# Side-chain swaps in a minibinder against FliW

The target was flagellar assembly factor FliW from Nitrospirales.

Target sequence: MVRSEHMMTIQTGRFGEIEVSEKTLLMFPSGLVGFPAVQEFVVLDVAEDCQYQWFQAIKEPDLAFVIIDIHLLDKNFQAEVSDEGLAELEITPSDPVLILAVVTIPAGEPDQATANLRAPLVVNLRTRKGKQLILHESIPLRFPLMRDEETAQQVAVIENETASV

Starting minibinder: SLTPLEKQMIDLAILEFLRVVREMRKNGDSLEVVKNRFIRIYRNALKAMKKYSSEEEFREFKRVLKEIIQAFAENLGIEIEVN

This is the structural model for those sequences.
Amino acid sequence: MVRSEHMMTIQTGRFGEIEVSEKTLLMFPSGLVGFPAVQEFVVLDVAEDCQYQWFQAIKEPDLAFVIIDIHLLDKNFQAEVSDEGLAELEITPSDPVLILAVVTIPAGEPDQATANLRAPLVVNLRTRKGKQLILHESIPLRFPLMRDEETAQQVAVIENETASV
Amino acid sequence: SLTPLEKQMIDLAILEFLRVVREMRKNGDSLEVVKNRFIRIYRNALKAMKKYSSEEEFREFKRVLKEIIQAFAENLGIEIEVN
């Protein structure tokens, strides 16, 4: 159990009122795609040793996403960050950077869960600043978490061809 | 029945159990390793939900999660005893 004397209380739709450390606040100066004005977030554990976490907006109690570290899905995943993005996040070569995917879990159908690898959240852990990127269209929007590699590739190809039409 | 948060936690636990099975098949993990990972997922999910649930809500969540871990164990031919 880690305690901090600089705690803040936030309201959440899922958990009610909870206390979080002010040191865990993440700032997204450009917000998220679709939520440009929502800039303050925290990452909350789902459970000890669980690879999934909650990405909770501080000022929007009902806005939260399930997230996963993309490197748990693809150890070699690299997100190209523009020079503007590098400056906004103040990323230097030695900075610890976290790359997260938003996970969608159809209710009661966890075997159909997908991760959005095309619009990752990139976080500089030193500065606690983050940005949601939009990567190349060849990177899947709905990467299956539980399908085999061949099936995942087939789904990605079909979706990419549909998007070209 | 389960609260919306409890349903989400059940779905996340199922995802974790499925990952353990997938890794067992990929890596050749022993059934003893798989059993221990299942038990850890179960215990950690209960610990996480206890602080957000009433006594009645938690009892129902635990009952459902116990049924789920038992189903996974049975499918692999292993026996798991959990509280």
């Amino acid at each position: 159990m880690v305690r901090s004397e600089h705690m803040m209380t936030i309201q959440t739709g899922r958990f009610g009122e909870i206390e979080v450390s002010e040191k865990t606040l993440l700032m997204f100066p450009s917000g998220l795609v679709g939520f440009p004005a929502v800039q303050e977030f925290v990452v909350l554990d789902v459970a000890e040793d669980c690879q999934y976490q909650w990405f909770q907006a501080i000022k929007e109690p009902d806005l939260a996403f399930v997230i996963i570290d993309i490197h748990l899905l693809d150890k070699n995943f690299q997100a190209e960050v523009s020079d503007e993005g590098l400056a906004e996040l103040e990323i230097t070569p030695s900075d610890p950077v976290l790359i997260l995917a938003v996970v969608t879990i159809p209710a009661g159908e966890p075997d159909q869960a997908t991760a959005n690898l095309r619009a990752p959240l990139v976080v500089n852990l030193r500065t606690r600043k983050g940005k949601q990127l939009i990567l190349h269209e060849s990177i899947p929007l709905r990467f299956p978490l539980m399908r085999d590699e061949e099936t995942a590739q087939q789904v990605a190809v079909i979706e990419n061809e549909t998007a070209s039409v | 029945s389960l609260t919306p948060l409890e349903k989400q936690m059940i779905d996340l636990a199922i995802l974790e159990f499925l990952r353990v099975v997938r890794e067992m098949r990929k890596n050749g993990d022993s059934l003893e390793v798989v059993k221990n990972r299942f038990i850890r997922i179960y215990r950690n999910a209960l610990k996480a939900m206890k602080k957000y649930s009433s006594e009645e809500e938690f009892r129902e969540f635990k009952r459902v999660l116990k049924e789920i871990i038992q189903a996974f164990a049975e499918n692999l031919g292993i026996e798991i005893e959990v509280n």

All structures and binding outcomes here were computed, not measured.

## Trial 1: L5M, L12F, I14V, E16Q

In the binder's first helix, Leu5 touched target Arg14 and Phe15; Leu12 touched Val46, Tyr52, Trp54 and Ile105; Ile14 touched Pro110; and Glu16 touched Cys50 and Tyr52. The variant ranked far lower than the starting design. It docked differently, with Met5 and Phe12 reaching target Met146 and Gln16 hydrogen-bonding to the backbone of Ile105 and Gly108. Phenylalanine may have been too bulky for the original site.

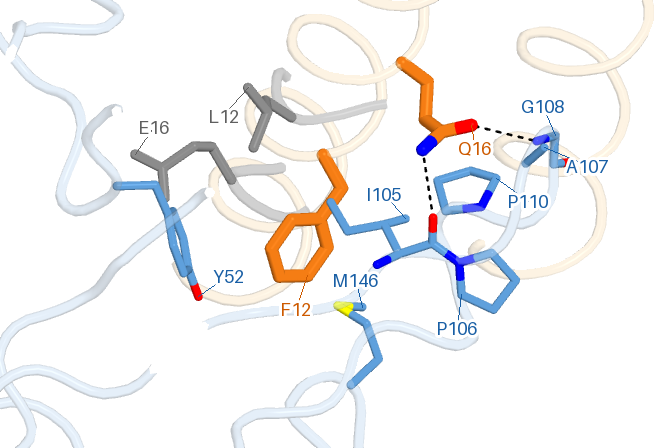
L12F and E16Q near target Tyr52, Ile105, Gly108 and Met146, with old side chains gray, new ones orange and target residues blue. Dashes in these pictures mark polar contacts in a single prediction; the discussion ignores those that don't recur across predictions.

## Trial 2: L12N, E16D, A45S, A48I

Leu12 and Glu16 flanked target Tyr52, while in the second helix Ala48 rested on target Ala47 and Ala45 grazed it. Predicted binding was much weaker, and no reliable pose emerged. Placing polar asparagine in a hydrophobic patch was one plausible cost.

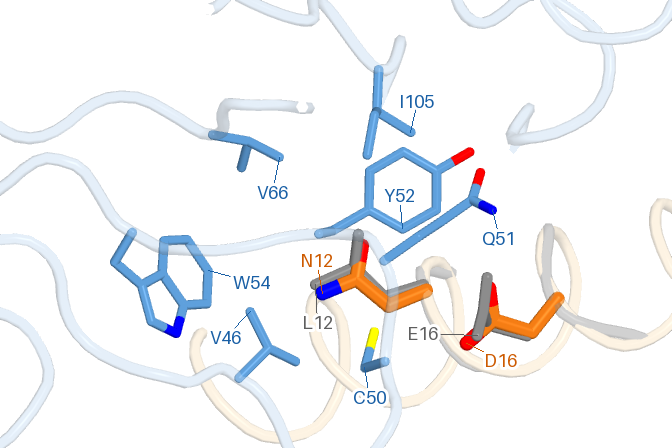
L12N and E16D, overlaid on the parent's pose, near target Val46, Cys50, Tyr52 and Trp54.

## Trial 3: E16P

Glu16, which lay against target Cys50 and Tyr52, was swapped alone. The calculation strongly disfavored the change and could not place the binder confidently. Proline lacks a backbone amide hydrogen and probably disrupted the main binding helix.

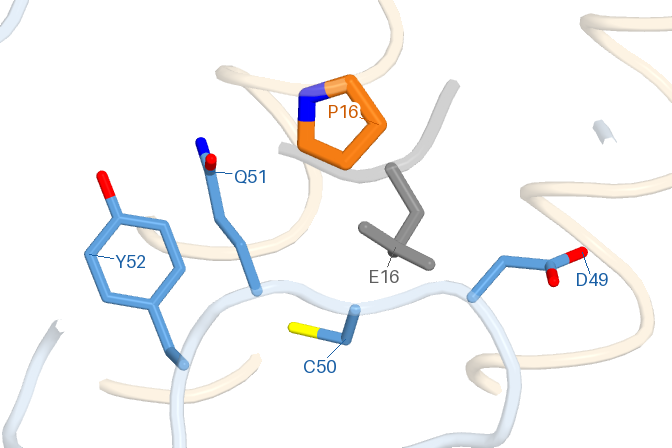
E16P near target Cys50 and Tyr52.

## Trial 4: I14L

Ile14 packed against target Pro110. Its isomer leucine made a poorer predicted binder. Leu14 kept that contact and added Ile158, but binder Asp11 lost its packing on Pro110. The different branching may have unsettled the fit against this loop.

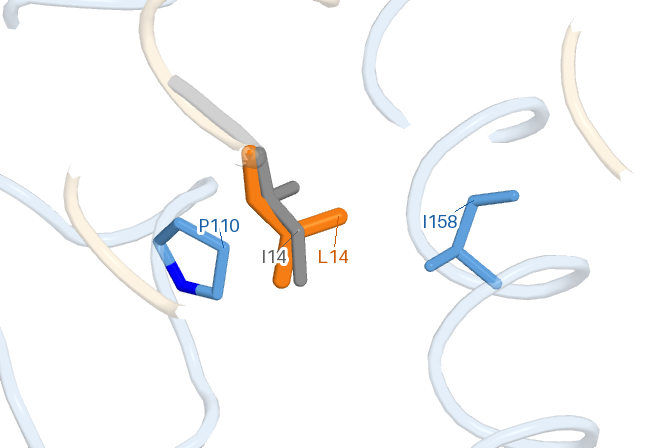
I14L near target Pro110 and Ile158, with the parent overlaid on the new pose.

## Trial 5: L15Q, E16V, A45M

Leu15 nestled among target Tyr52, Ile105, Pro110, Ala113 and Met146. Glu16 touched Cys50 and Tyr52, and Ala45 brushed Ala47. These swaps were predicted to impair binding severely, leaving the pose uncertain. Burying glutamine's polar amide in a greasy pocket was a likely contributor.

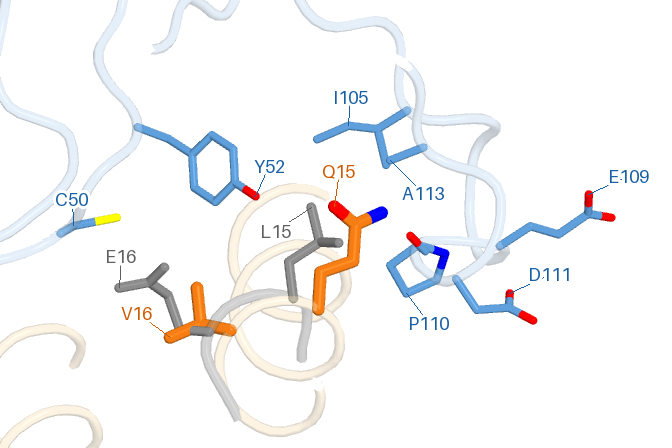
L15Q and E16V, overlaid on the parent's pose, near target Cys50, Tyr52, Ile105 and Pro110.

## Trial 6: L5F, D11A, L18I, R40E

Leu5 touched target Arg14 and Phe15, and Leu18 touched Met146. Asp11 packed on Ile105 and Pro110 and hydrogen-bonded to the Gly108 backbone, while second-helix Arg40 formed salt bridges with Glu48 and Asp49. This combination ranked far lower. The binder shifted, Ile18 only grazed target Gln154, and the other new residues made no lasting contact. Losing the backbone bond and facing acids with another acid could both have hurt.

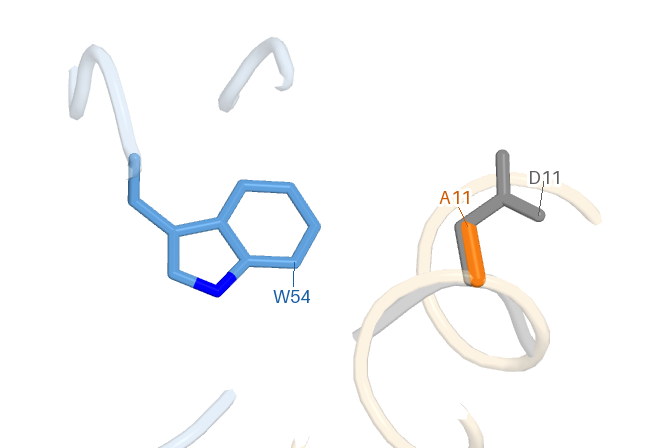
D11A and target Trp54, with the parent overlaid on the new pose.

## Trial 7: T3S, L18Y, A71G

Leu18 lay on target Met146; Thr3, in the opening loop, and third-helix Ala71 had no regular contacts. Predicted binding was stronger, and this became the parent sequence. Tyr18 kept Met146, reached Asp148 and hydrogen-bonded to the Arg147 backbone, while Ser3 stayed clear and Gly71 skimmed Ile158. Binder Arg19 gained a hydrogen bond to target Gln51, though Arg22 lost one to the Leu145 backbone. Tyrosine's ring and hydroxyl offered the likeliest explanation, but the swap was not isolated.

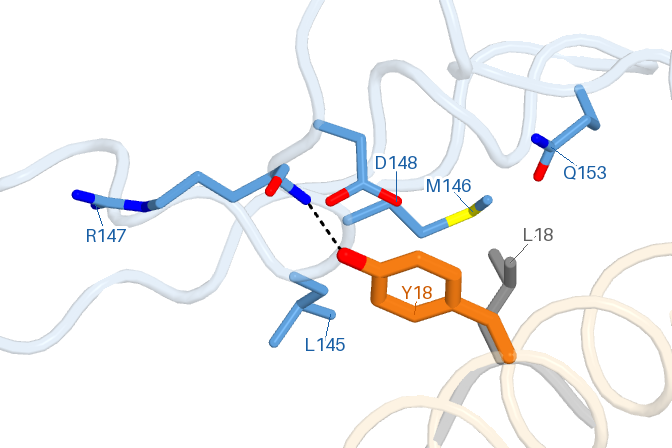
L18Y near target Met146, Arg147 and Asp148, with the earlier binder overlaid on the new pose.

## Trial 8: E16R, Y18T, R19D, Y52W

Glu16 touched target Cys50 and Tyr52, Tyr18 held the Met146–Asp148 loop, and Arg19 bonded to Gln51. The binder's own Tyr52, in its second helix, touched target Phe15. The result was a far poorer predicted binder with no dependable pose. Two charges were reversed, and threonine was probably too short to replace Tyr18.

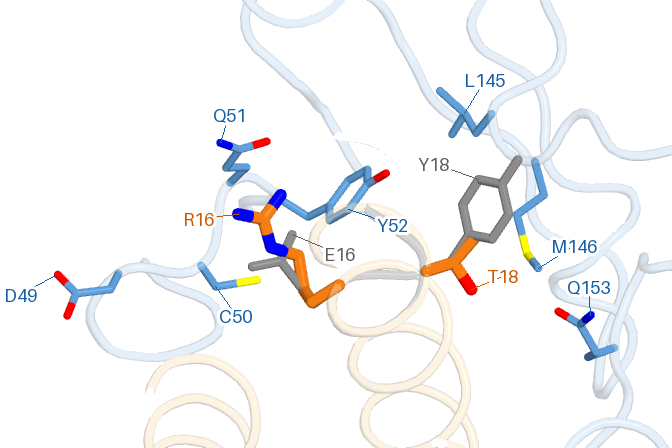
E16R and Y18T, overlaid on the parent's pose, near target Cys50, Tyr52 and Met146.

## Trial 9: F72L

Phe72, in the third helix, packed on target Ile158. The calculation favored leucine, and the swap was carried forward. Leu72 touched target Val155, while binder Tyr18 gained Ala152, Val21 gained Thr151 and Arg22 gained Asp148. The smaller side chain may have let the target's C-terminal helix settle closer.

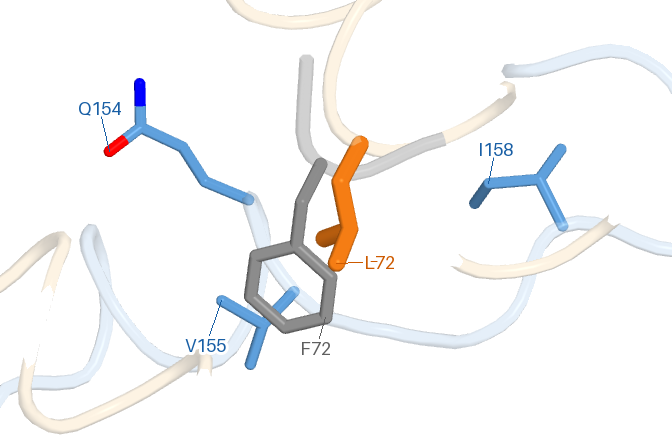
F72L near target Gln154, Val155 and Ile158.

## Trial 10: E16H, Y18M, R19A

Tyr18 now packed on target Met146, Thr151, Ala152 and Val155 and bonded to the backbone of Arg147 and Asp148. Glu16 still touched Cys50 and Tyr52, and Arg19 bonded to Gln51. The swaps left predicted binding much weaker. His16 kept only Cys50, Ala19 scarcely reached Gln51, and Met18 touched Met146 and Gln154 without hydrogen bonds. Binder Val21 also lost Thr151, suggesting a looser hold on the target helix.

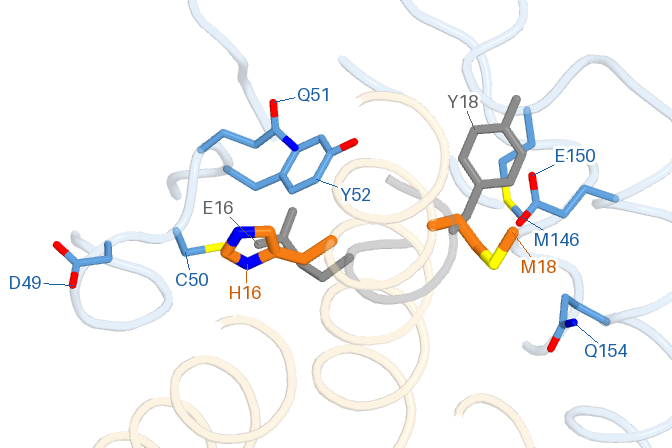
Y18M and E16H near target Cys50, Tyr52, Met146 and Gln154.

## Trial 11: E16Q, Y18R, I68F

Glu16 lay on target Cys50 and Tyr52, Tyr18 bridged the Met146 loop and the following helix, and third-helix Ile68 had no consistent partner. The variant ranked well below the parent sequence. In a shifted pose, Gln16 kept its contacts and Phe68 found none. Arg18 retained Met146 and formed a salt bridge with target Asp111, which apparently could not replace tyrosine's wider network. Binder Arg25 also lost its salt bridge with Glu150.

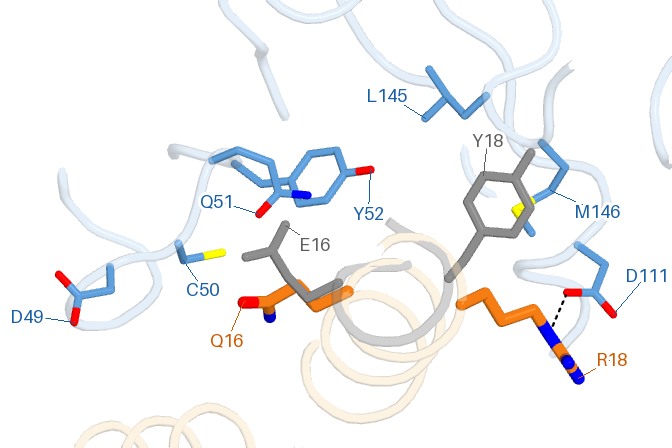
Y18R and E16Q near target Cys50, Tyr52, Asp111 and Met146.

## Trial 12: L15Y

Leu15 was surrounded by target Tyr52, Ile105, Ala113, Leu145 and Met146. Tyrosine alone was predicted to impair binding greatly, and no trustworthy pose was found. The pocket probably lacked room for a hydroxyl-tipped ring.

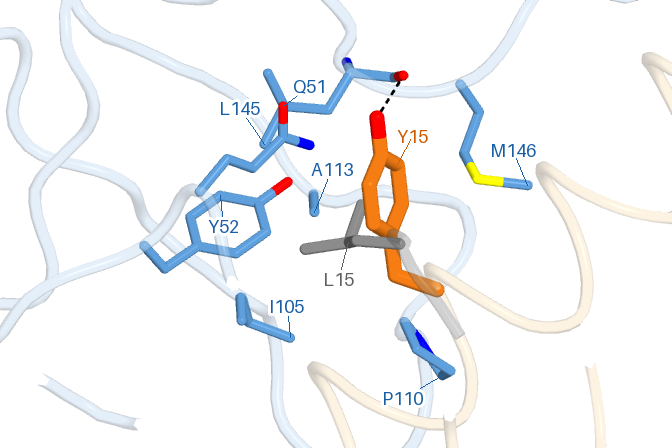
L15Y near target Tyr52, Ile105, Ala113, Leu145 and Met146.

## Trial 13: R22H, N44I, L72I

Arg22 touched target Asp148, Leu72 touched Val155, and second-helix Asn44 packed on Glu48 and bonded to its backbone. The set was heavily disfavored by the calculation. The binder docked another way, with His22 on target Gly13 and Arg14, Ile44 on Pro110 and Ile72 unengaged. Isoleucine's side chain could not supply Asn44's hydrogen bond, which may have helped orient the binder.

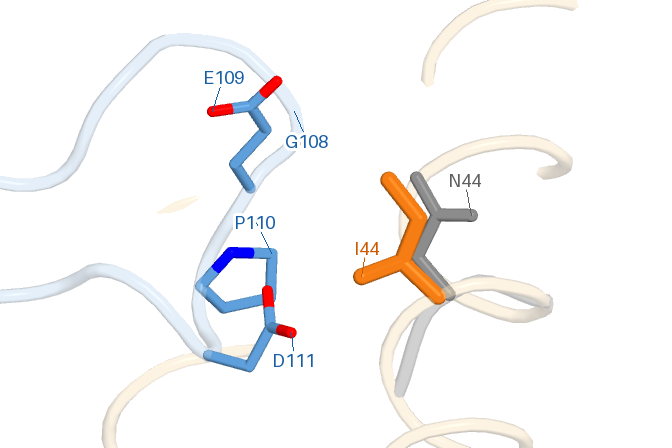
N44I near target Gly108, Glu109 and Pro110, with the parent overlaid on the new pose.

## Trial 14: L12I, A45F, M49V, E74K

Leu12 packed on target Val46, Tyr52, Trp54 and Ile105. Ala45 and Met49 in the second helix, and Glu74 in the third, had no stable contacts. The variant ranked higher and became the parent sequence. Ile12 kept all but Ile105, Phe45 covered target Val46, Ala47 and Cys50, and Val49 and Lys74 stayed off the interface. The added aromatic packing plausibly helped, although the four swaps were not separated.

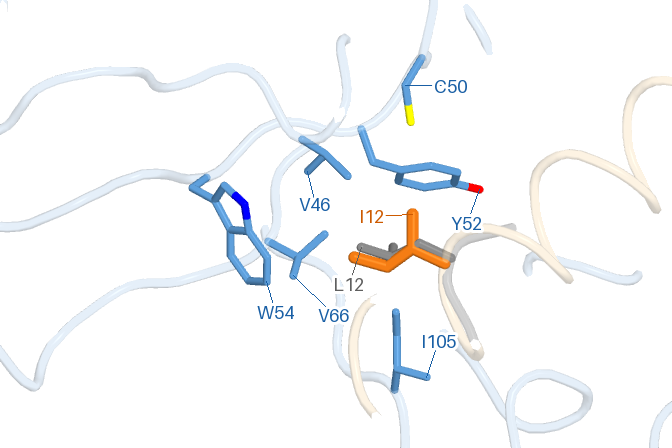
L12I near target Val46, Tyr52, Trp54 and Ile105.

## Trial 15: L15V, R19K, V21F, R25K

Along the first helix, Leu15 filled the pocket between target Tyr52 and Met146, Arg19 touched Gln51, and Val21 touched Thr151. Arg25 paired with Glu150 and hydrogen-bonded to Thr151. Predicted binding weakened. Val15 reached only Tyr52, Ile105 and Pro110, probably underfilling the pocket, and Lys25 traded its partners for Asp148. Phe21 and Lys19 kept their contacts, the lysine also bonding to the backbone of target Leu72.

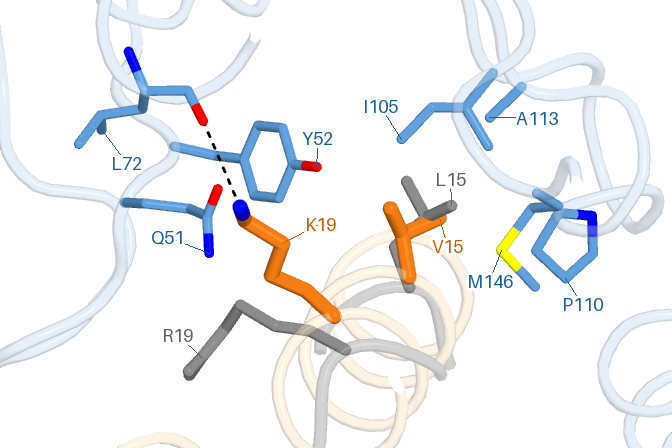
L15V and R19K near target Gln51, Tyr52, Leu72, Ile105 and Pro110.

## Trial 16: Y18L, R22Y, Y52F, R63E

Tyr18 bonded to the backbone of target Arg147 and Asp148 amid extensive packing. Arg22 touched Asp148, binder Tyr52 touched Phe15, and third-helix Arg63 touched Val165. This was a poorer predicted binder. Tyr22 and Phe52 kept their partners, but Glu63 did not. Leu18 packed without hydrogen bonds, and binder Leu15 lost Leu145 and Met146, suggesting that tyrosine had helped hold this loop close.

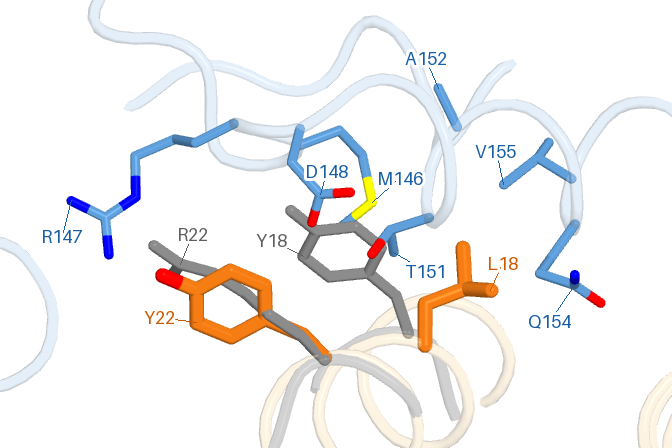
Y18L and R22Y near target Met146, Arg147, Asp148 and Thr151.

## What the predictions favor against FliW

The best design came from trial 14 and carried T3S, L12I, L18Y, A45F, M49V, A71G, F72L and E74K. It ranked far higher than the start, with a confidently modelled interface.

Final sequence: SLSPLEKQMIDIAILEFYRVVREMRKNGDSLEVVKNRFIRIYRNFLKAVKKYSSEEEFREFKRVLKEIIQGLAKNLGIEIEVN

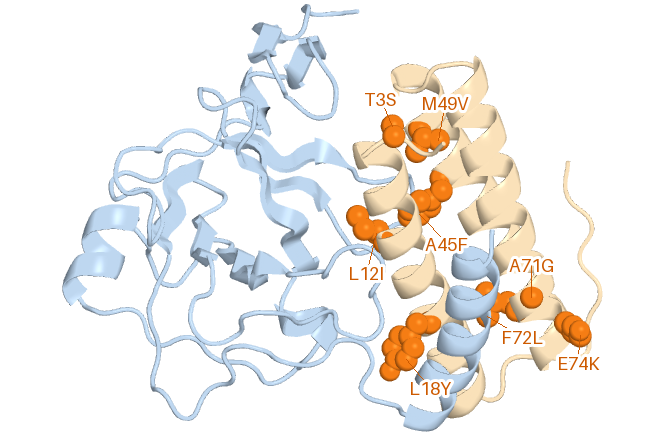
The final complex, with the target pale blue, the binder pale orange and side chains that differ from the start as orange spheres.

The predictions favor a first helix with medium-sized aliphatic residues at its center: isoleucine or leucine at position 12 against target Val46, Tyr52 and Trp54, isoleucine at 14 on Pro110, and leucine at 15 between Tyr52 and Met146. They prefer tyrosine at 18, where it can both pack and bond to the target backbone. On the other helices, leucine suits 72 better than phenylalanine, and phenylalanine at 45 appears useful over target Val46, Ala47 and Cys50.

Around this core, the favored designs keep polar anchors: binder Asp11 to the Gly108 backbone, Arg25 to Glu150, and Arg40 and Asn44 to the acidic Glu48–Asp49 loop. Every variant lacking Glu16 ranked far lower, although only proline was tested alone.

The clearest things to avoid are proline at binder position 16 and tyrosine at 15. Combined swaps also caution against aromatic or polar residues at 12, smaller or polar ones at 15, an acid at 40, and giving up Tyr18.